# Side-chain replacements in a nanobody against an Enterococcus PRD domain-containing protein

The target was a PRD domain-containing protein from Enterococcus, with this sequence: MHLTLMMTKIIQDVIGIIESELAITFKKDSFNYSRFITHLRHLIQRQVRDQQIFSDNSELYSTVRLQYPKVAACVDKIDAYFEKEYHWKYSDEEKLYLIMHINRVCAEN

The starting nanobody, numbered sequentially rather than by an antibody scheme, was: QVQLQESGGGLVQAGGSLRLSCAASGSISDADSITWYRQAPGKQREWVATMFSNGLIFYASSVEGRFTLSRDNAKNTVYLQMNSLKPEDTAVYYCNLVLPGGGYWGQGTQVTVSS

All structures and binding effects here are model predictions, and experiments might show something different.

## G102P

Gly102, in the nanobody's CDR3, had no consistent contact with the target. Proline there was predicted to be tolerated, with no real change in binding. It found no partner either, and the starting design remained the current lead.

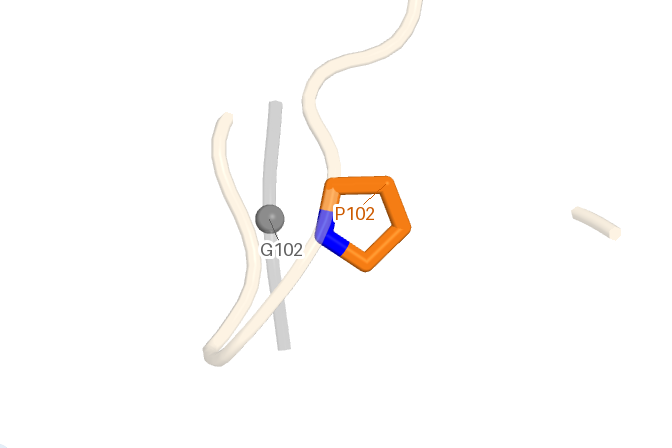
G102P, with no target residue near enough to draw; close-ups show old side chains in gray, new ones in orange and target residues in blue. In every panel, a dashed line is a polar contact in that particular model; the text follows the consensus of the predictions, so the two can differ.

## F58N

Phe58 in CDR2 rested against the target's Leu60, Thr63 and Val64. With asparagine, predicted binding was far weaker, and no reliable binding arrangement emerged. A small polar amide probably could not cover this largely nonpolar helical patch as the ring had.

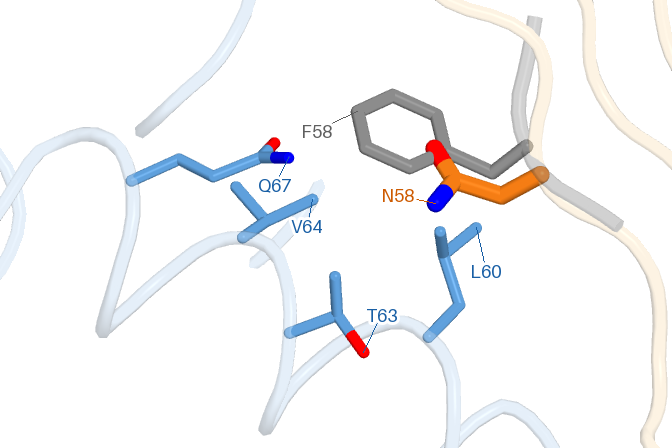
F58N beside target Leu60, Thr63, Val64 and Gln67.

## L56Q

This candidate placed glutamine at CDR2 position 56, where leucine had leaned on target Tyr68. The replacement was predicted to be advantageous and became the current lead.

Gln56 hydrogen-bonded to target Tyr68 and lay against Met100, suggesting that the site suited a chain with a polar tip. Elsewhere, binder Asp32 gained a salt bridge to target Arg46, a hydrogen bond to His101 and contact with Tyr97, while binder Ser53 lost its bond to target Arg104.

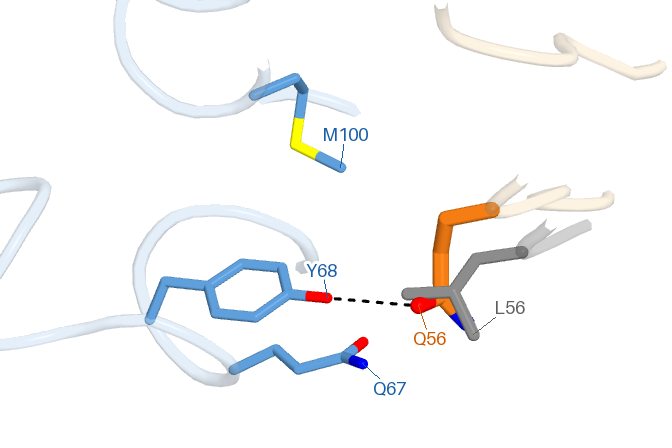
L56Q with target Gln67, Tyr68 and Met100.

## S33M

Ser33 in CDR1 both touched and hydrogen-bonded to target Tyr97. Methionine made predicted binding weaker. It kept the contact without the bond, the nanobody shifted, and binder Asp32 lost its polar links to target Arg46 and His101. The longer side chain may have needed more room than was available.

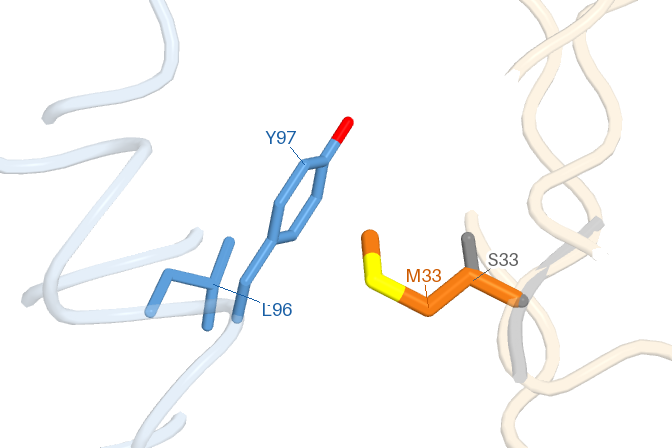
S33M near target Leu96 and Tyr97, with the old binder laid onto the new pose.

## V98R

In the current lead, CDR3's Val98 sat against target Ile53 and Tyr97. Predicted binding was stronger with arginine, which was carried forward.

Arg98 stayed against target Tyr97 and formed salt bridges with Glu93 and Glu94. Reaching that acidic pair apparently outweighed the like charge of nearby target Arg46. CDR1 contacts changed too: binder Asp32 traded target Arg46 and His39 for a salt bridge with Arg35, which also bonded to the backbone of binder Asp30.

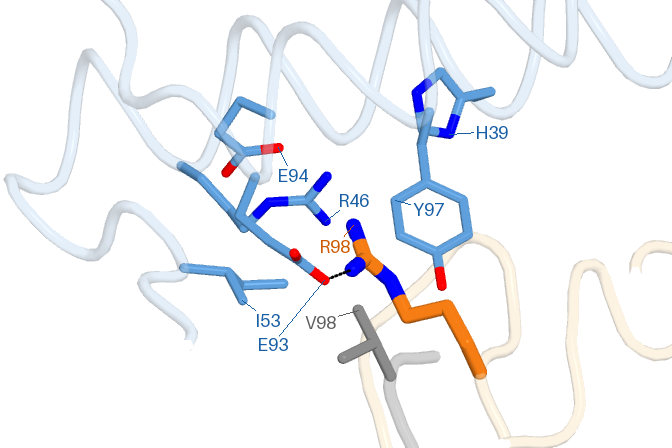
V98R among target Arg46, Ile53, Glu93, Glu94 and Tyr97.

## D32T + N54I

Besides its salt bridge to target Arg35, CDR1's Asp32 contacted Tyr97 and hydrogen-bonded to His101. Asn54 in CDR2 only grazed target Tyr68, Met100 and Asn103. Together, the replacements were predicted to be very damaging.

Thr32 still touched target Tyr97 and His101 but made neither polar link, and Ile54 met target Arg104. The lost charge was a plausible cause, although this candidate could not separate the two changes.

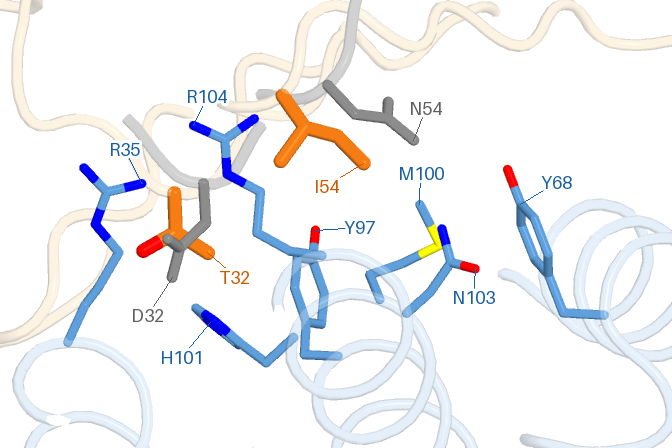
D32T + N54I with target Arg35, Tyr68, Tyr97, Met100, His101, Asn103 and Arg104.

## D32L

Here binder Asp32, the partner of target Arg35, Tyr97 and His101, was replaced on its own. Leucine left predicted binding much weaker. It preserved contact with both rings but lost the salt bridge and hydrogen bond. Since leucine roughly resembles aspartate in shape, the carboxylate was probably what mattered.

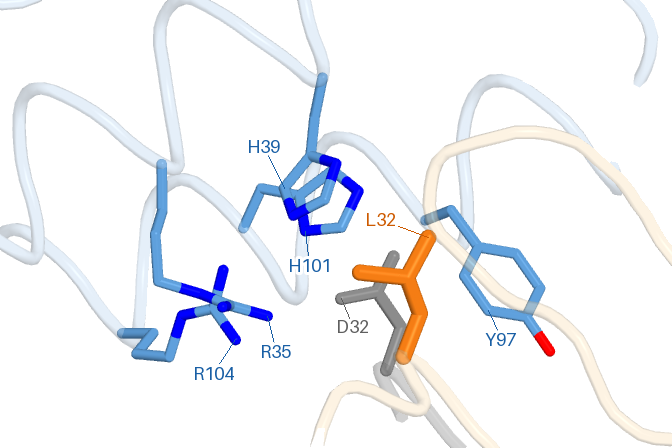
D32L near target Arg35, Tyr97 and His101.

## D30Q + F52Y

CDR1's Asp30 had a backbone hydrogen bond to target Arg35, while CDR2's Phe52 nestled among target Leu60, Leu96, Tyr97 and Met100. This candidate's predicted binding was weaker than the current lead's.

Gln30 made no lasting contact, and Tyr52 retained only target Met100. Binder Tyr37 also lost its hydrogen bond to target Ser55. The added hydroxyl may have fitted the hydrophobic pocket poorly, but neither replacement was tested alone.

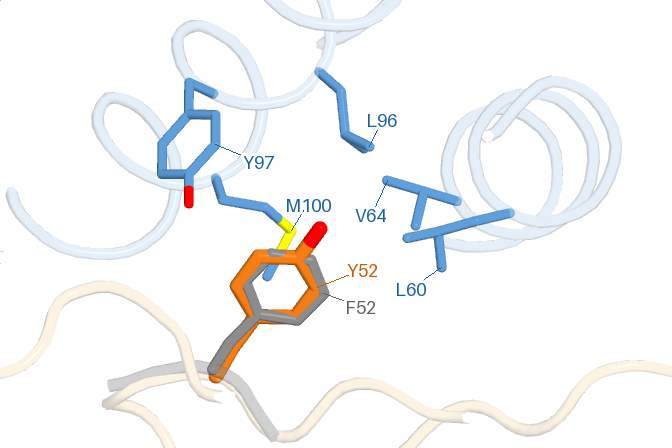
F52Y among target Leu60, Val64, Leu96, Tyr97 and Met100.

## R98I

Isoleucine replaced binder Arg98, which had bridged target Glu93 and Glu94 and touched Tyr97. The change was predicted to be highly damaging. Only the Tyr97 contact survived. Like the original valine, isoleucine offered the glutamates no charge, supporting the idea that the salt bridges explained arginine's advantage.

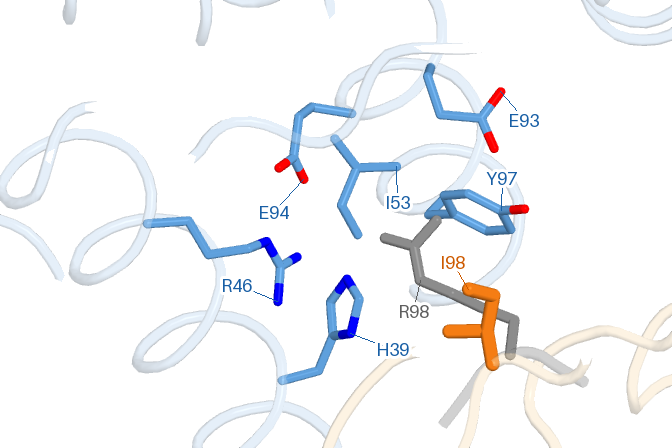
R98I with target Arg46, Ile53, Glu93, Glu94 and Tyr97.

## A31G + G102A

Both binder residues were peripheral: Ala31 in CDR1 brushed target Arg35, and Gly102 now skimmed target Arg46 and Ile53. Predicted binding came out weaker for the pair.

Gly31 gained a backbone hydrogen bond to target Arg35, Ala102 had no regular partner, and binder Tyr37 lost its bond to target Ser55. These contacts did not clearly explain the result or single out either replacement.

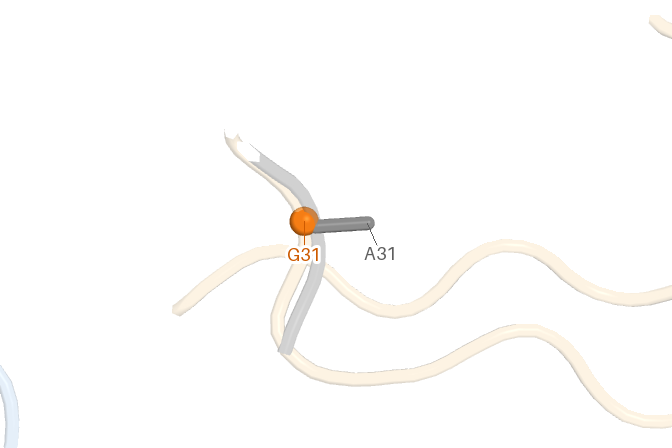
A31G, with no target residue close enough to be drawn.

## F52I

This candidate exchanged the ring of binder Phe52, seated among target Leu60, Leu96, Tyr97 and Met100, for a branched chain. The model predicted the replacement to be damaging.

Ile52 touched target Tyr68 and Met100 but lost the rest of the pocket. New contacts from binder Ser53 and Gln56 did not compensate. Hydrophobicity alone seemed insufficient without phenylalanine's size and flat shape.

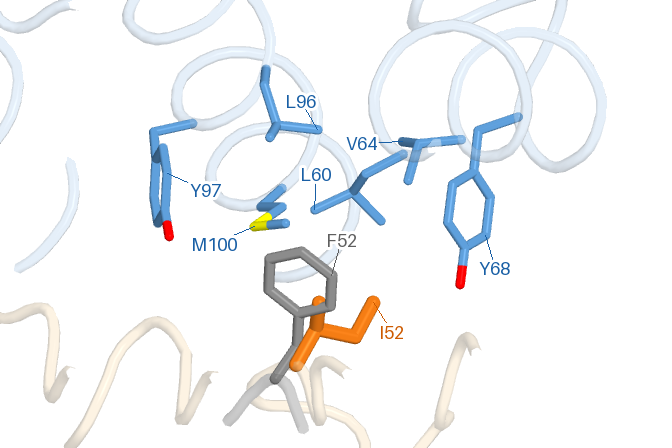
F52I with target Leu60, Tyr68, Leu96, Tyr97 and Met100.

## D32M + G102T

Methionine replaced binder Asp32, which engaged target Arg35, Tyr97 and His101, and threonine replaced binder Gly102, on the fringe near target Arg46 and Ile53. Predicted binding was far weaker, and the model could not place the nanobody with confidence. That matched the other candidates lacking the carboxylate, though Thr102 may have contributed.

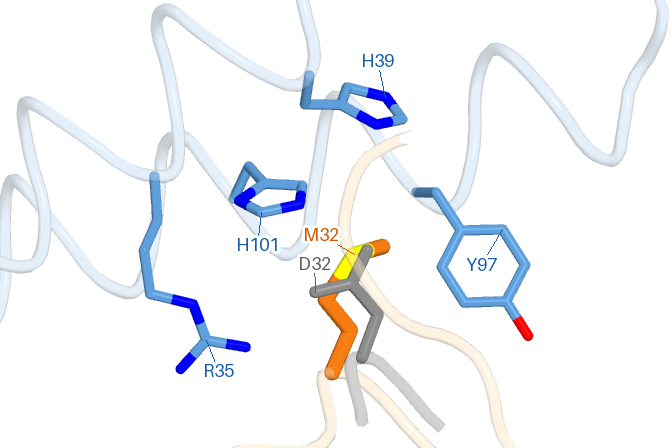
D32M near target Arg35, His39, Tyr97 and His101.

## D30A

Binder Asp30 reached target Arg35 through its backbone. With alanine, predicted binding was essentially unchanged, and the current lead stayed. The hydrogen bond persisted, so this aspartate's charge appeared dispensable, unlike that of binder Asp32.

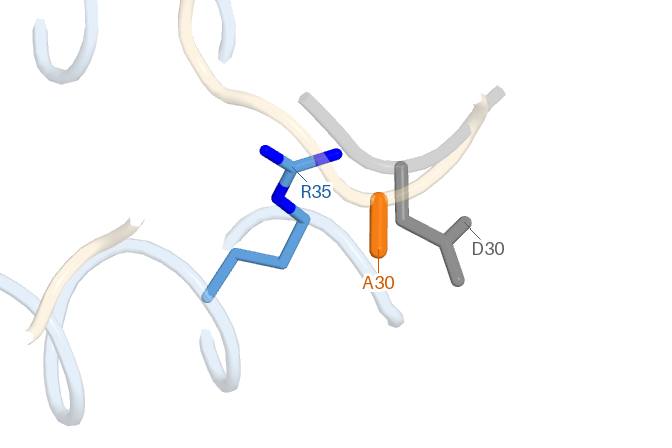
D30A beside target Arg35.

## P100S

Pro100 in CDR3 made a backbone hydrogen bond to target Arg46. Serine was predicted to be tolerated but did not displace the current lead. It kept the same bond, which evidently did not require proline's rigid ring.

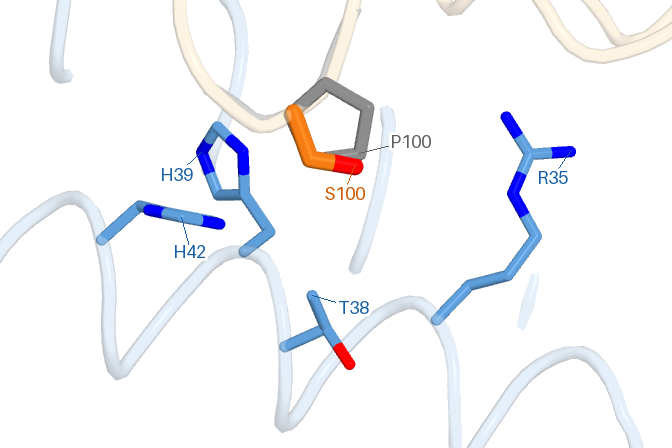
P100S with target Arg35, Thr38, His39 and His42.

## F52D

Aspartate took the place of binder Phe52 among target Leu60, Leu96, Tyr97 and Met100. Much weaker predicted binding followed.

Asp52 hydrogen-bonded to target Tyr68 but gave up the pocket contacts, and the framework's Tyr37 and Trp47 lost links to target Ser55 and Asn57, respectively. A short, charged side chain probably left the hydrophobic surface uncovered and was costly to take out of water.

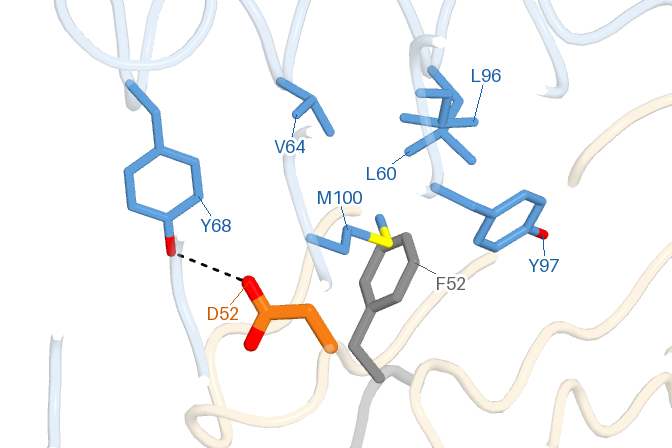
F52D among target Leu60, Tyr68, Leu96, Tyr97 and Met100.

## D30W

A bulky tryptophan replaced binder Asp30, whose backbone bonded to target Arg35. Predicted binding stayed about level, so the current lead was retained. Trp30 kept that bond and added contact with target Phe31. The position seemed exposed enough to accept a large ring without benefiting from it.

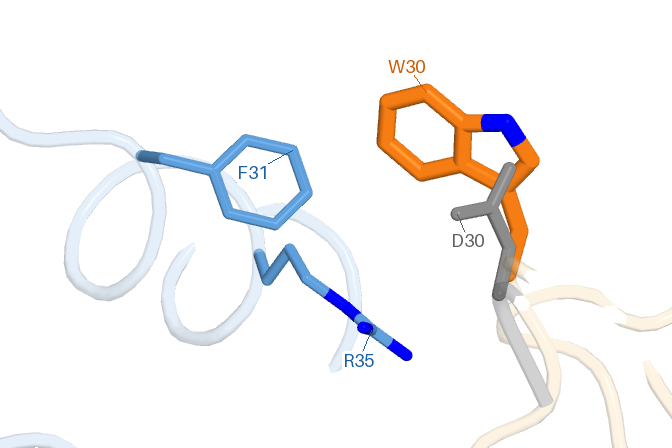
D30W beside target Phe31 and Arg35.

## S33G + F58Y

Binder Ser33 hydrogen-bonded to target Tyr97, and binder Phe58 covered target Leu60, Thr63 and Val64. The combination was predicted to be advantageous and became the current lead.

Gly33 only just reached target Tyr97. Tyr58 preserved the ring's contacts and both touched and hydrogen-bonded to target Gln67. Binder Gln56 now bonded to that glutamine instead of Tyr68, the framework's Arg45 gained a salt bridge with target Asp56, and binder Arg98 met target Ile53. The hydroxyl may have helped, and glycine may have eased the fit, but their contributions were not separated.

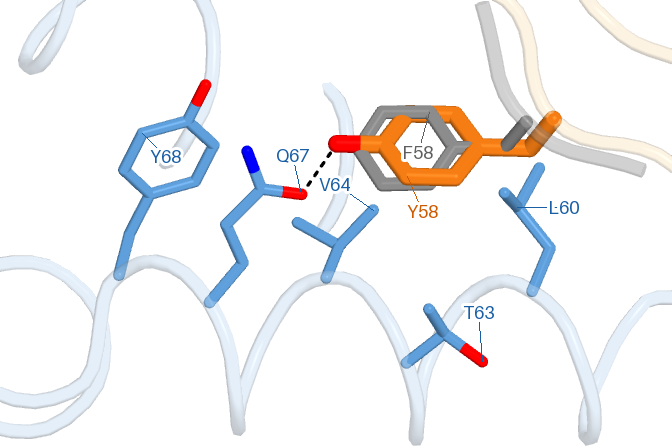
F58Y with target Leu60, Thr63, Val64, Gln67 and Tyr68.

## The final design

The best design carried S33G + L56Q + F58Y + V98R. Its interface was modelled with confidence, and its predicted binding was far stronger than that of the starting nanobody.

Final sequence: QVQLQESGGGLVQAGGSLRLSCAASGSISDADGITWYRQAPGKQREWVATMFSNGQIYYASSVEGRFTLSRDNAKNTVYLQMNSLKPEDTAVYYCNLRLPGGGYWGQGTQVTVSS

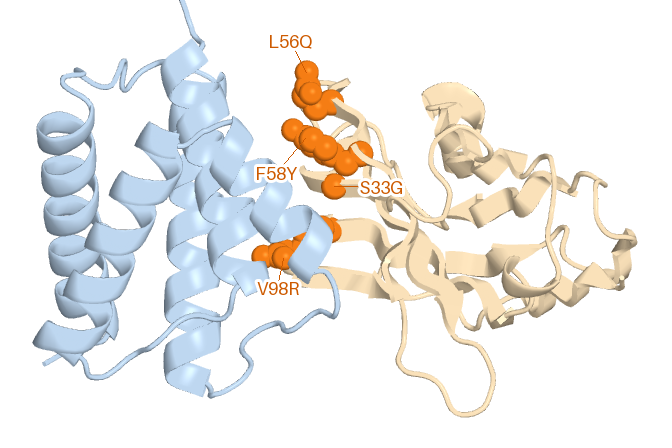
The whole final complex, with the target in pale blue, the binder in pale orange and side chains that differ from the start as orange spheres.

## What the target wants from a binder

The predictions favored aromatic rings at two CDR2 positions. Phenylalanine at 52 suited the pocket of target Leu60, Leu96, Tyr97 and Met100 better than isoleucine or aspartate. Position 58 called for a ring over target Leu60, Thr63 and Val64, with tyrosine also reaching Gln67. Nearby, glutamine at binder position 56 offered a hydrogen bond to target Tyr68 or Gln67.

They also favored two matched charges: binder Asp32 facing target Arg35 and His101, and binder Arg98 facing target Glu93 and Glu94. The framework's Tyr37, Arg45, Trp47 and Ser61 supported the interface along the target stretch from Ser55 to Leu60, though none was varied.

The changes to avoid, by these predictions, were neutral side chains at binder positions 32 and 98, small polar ones at 52 and 58, and bulk at 33. Positions 30, 100 and 102 each accepted at least one replacement, but without a predicted gain.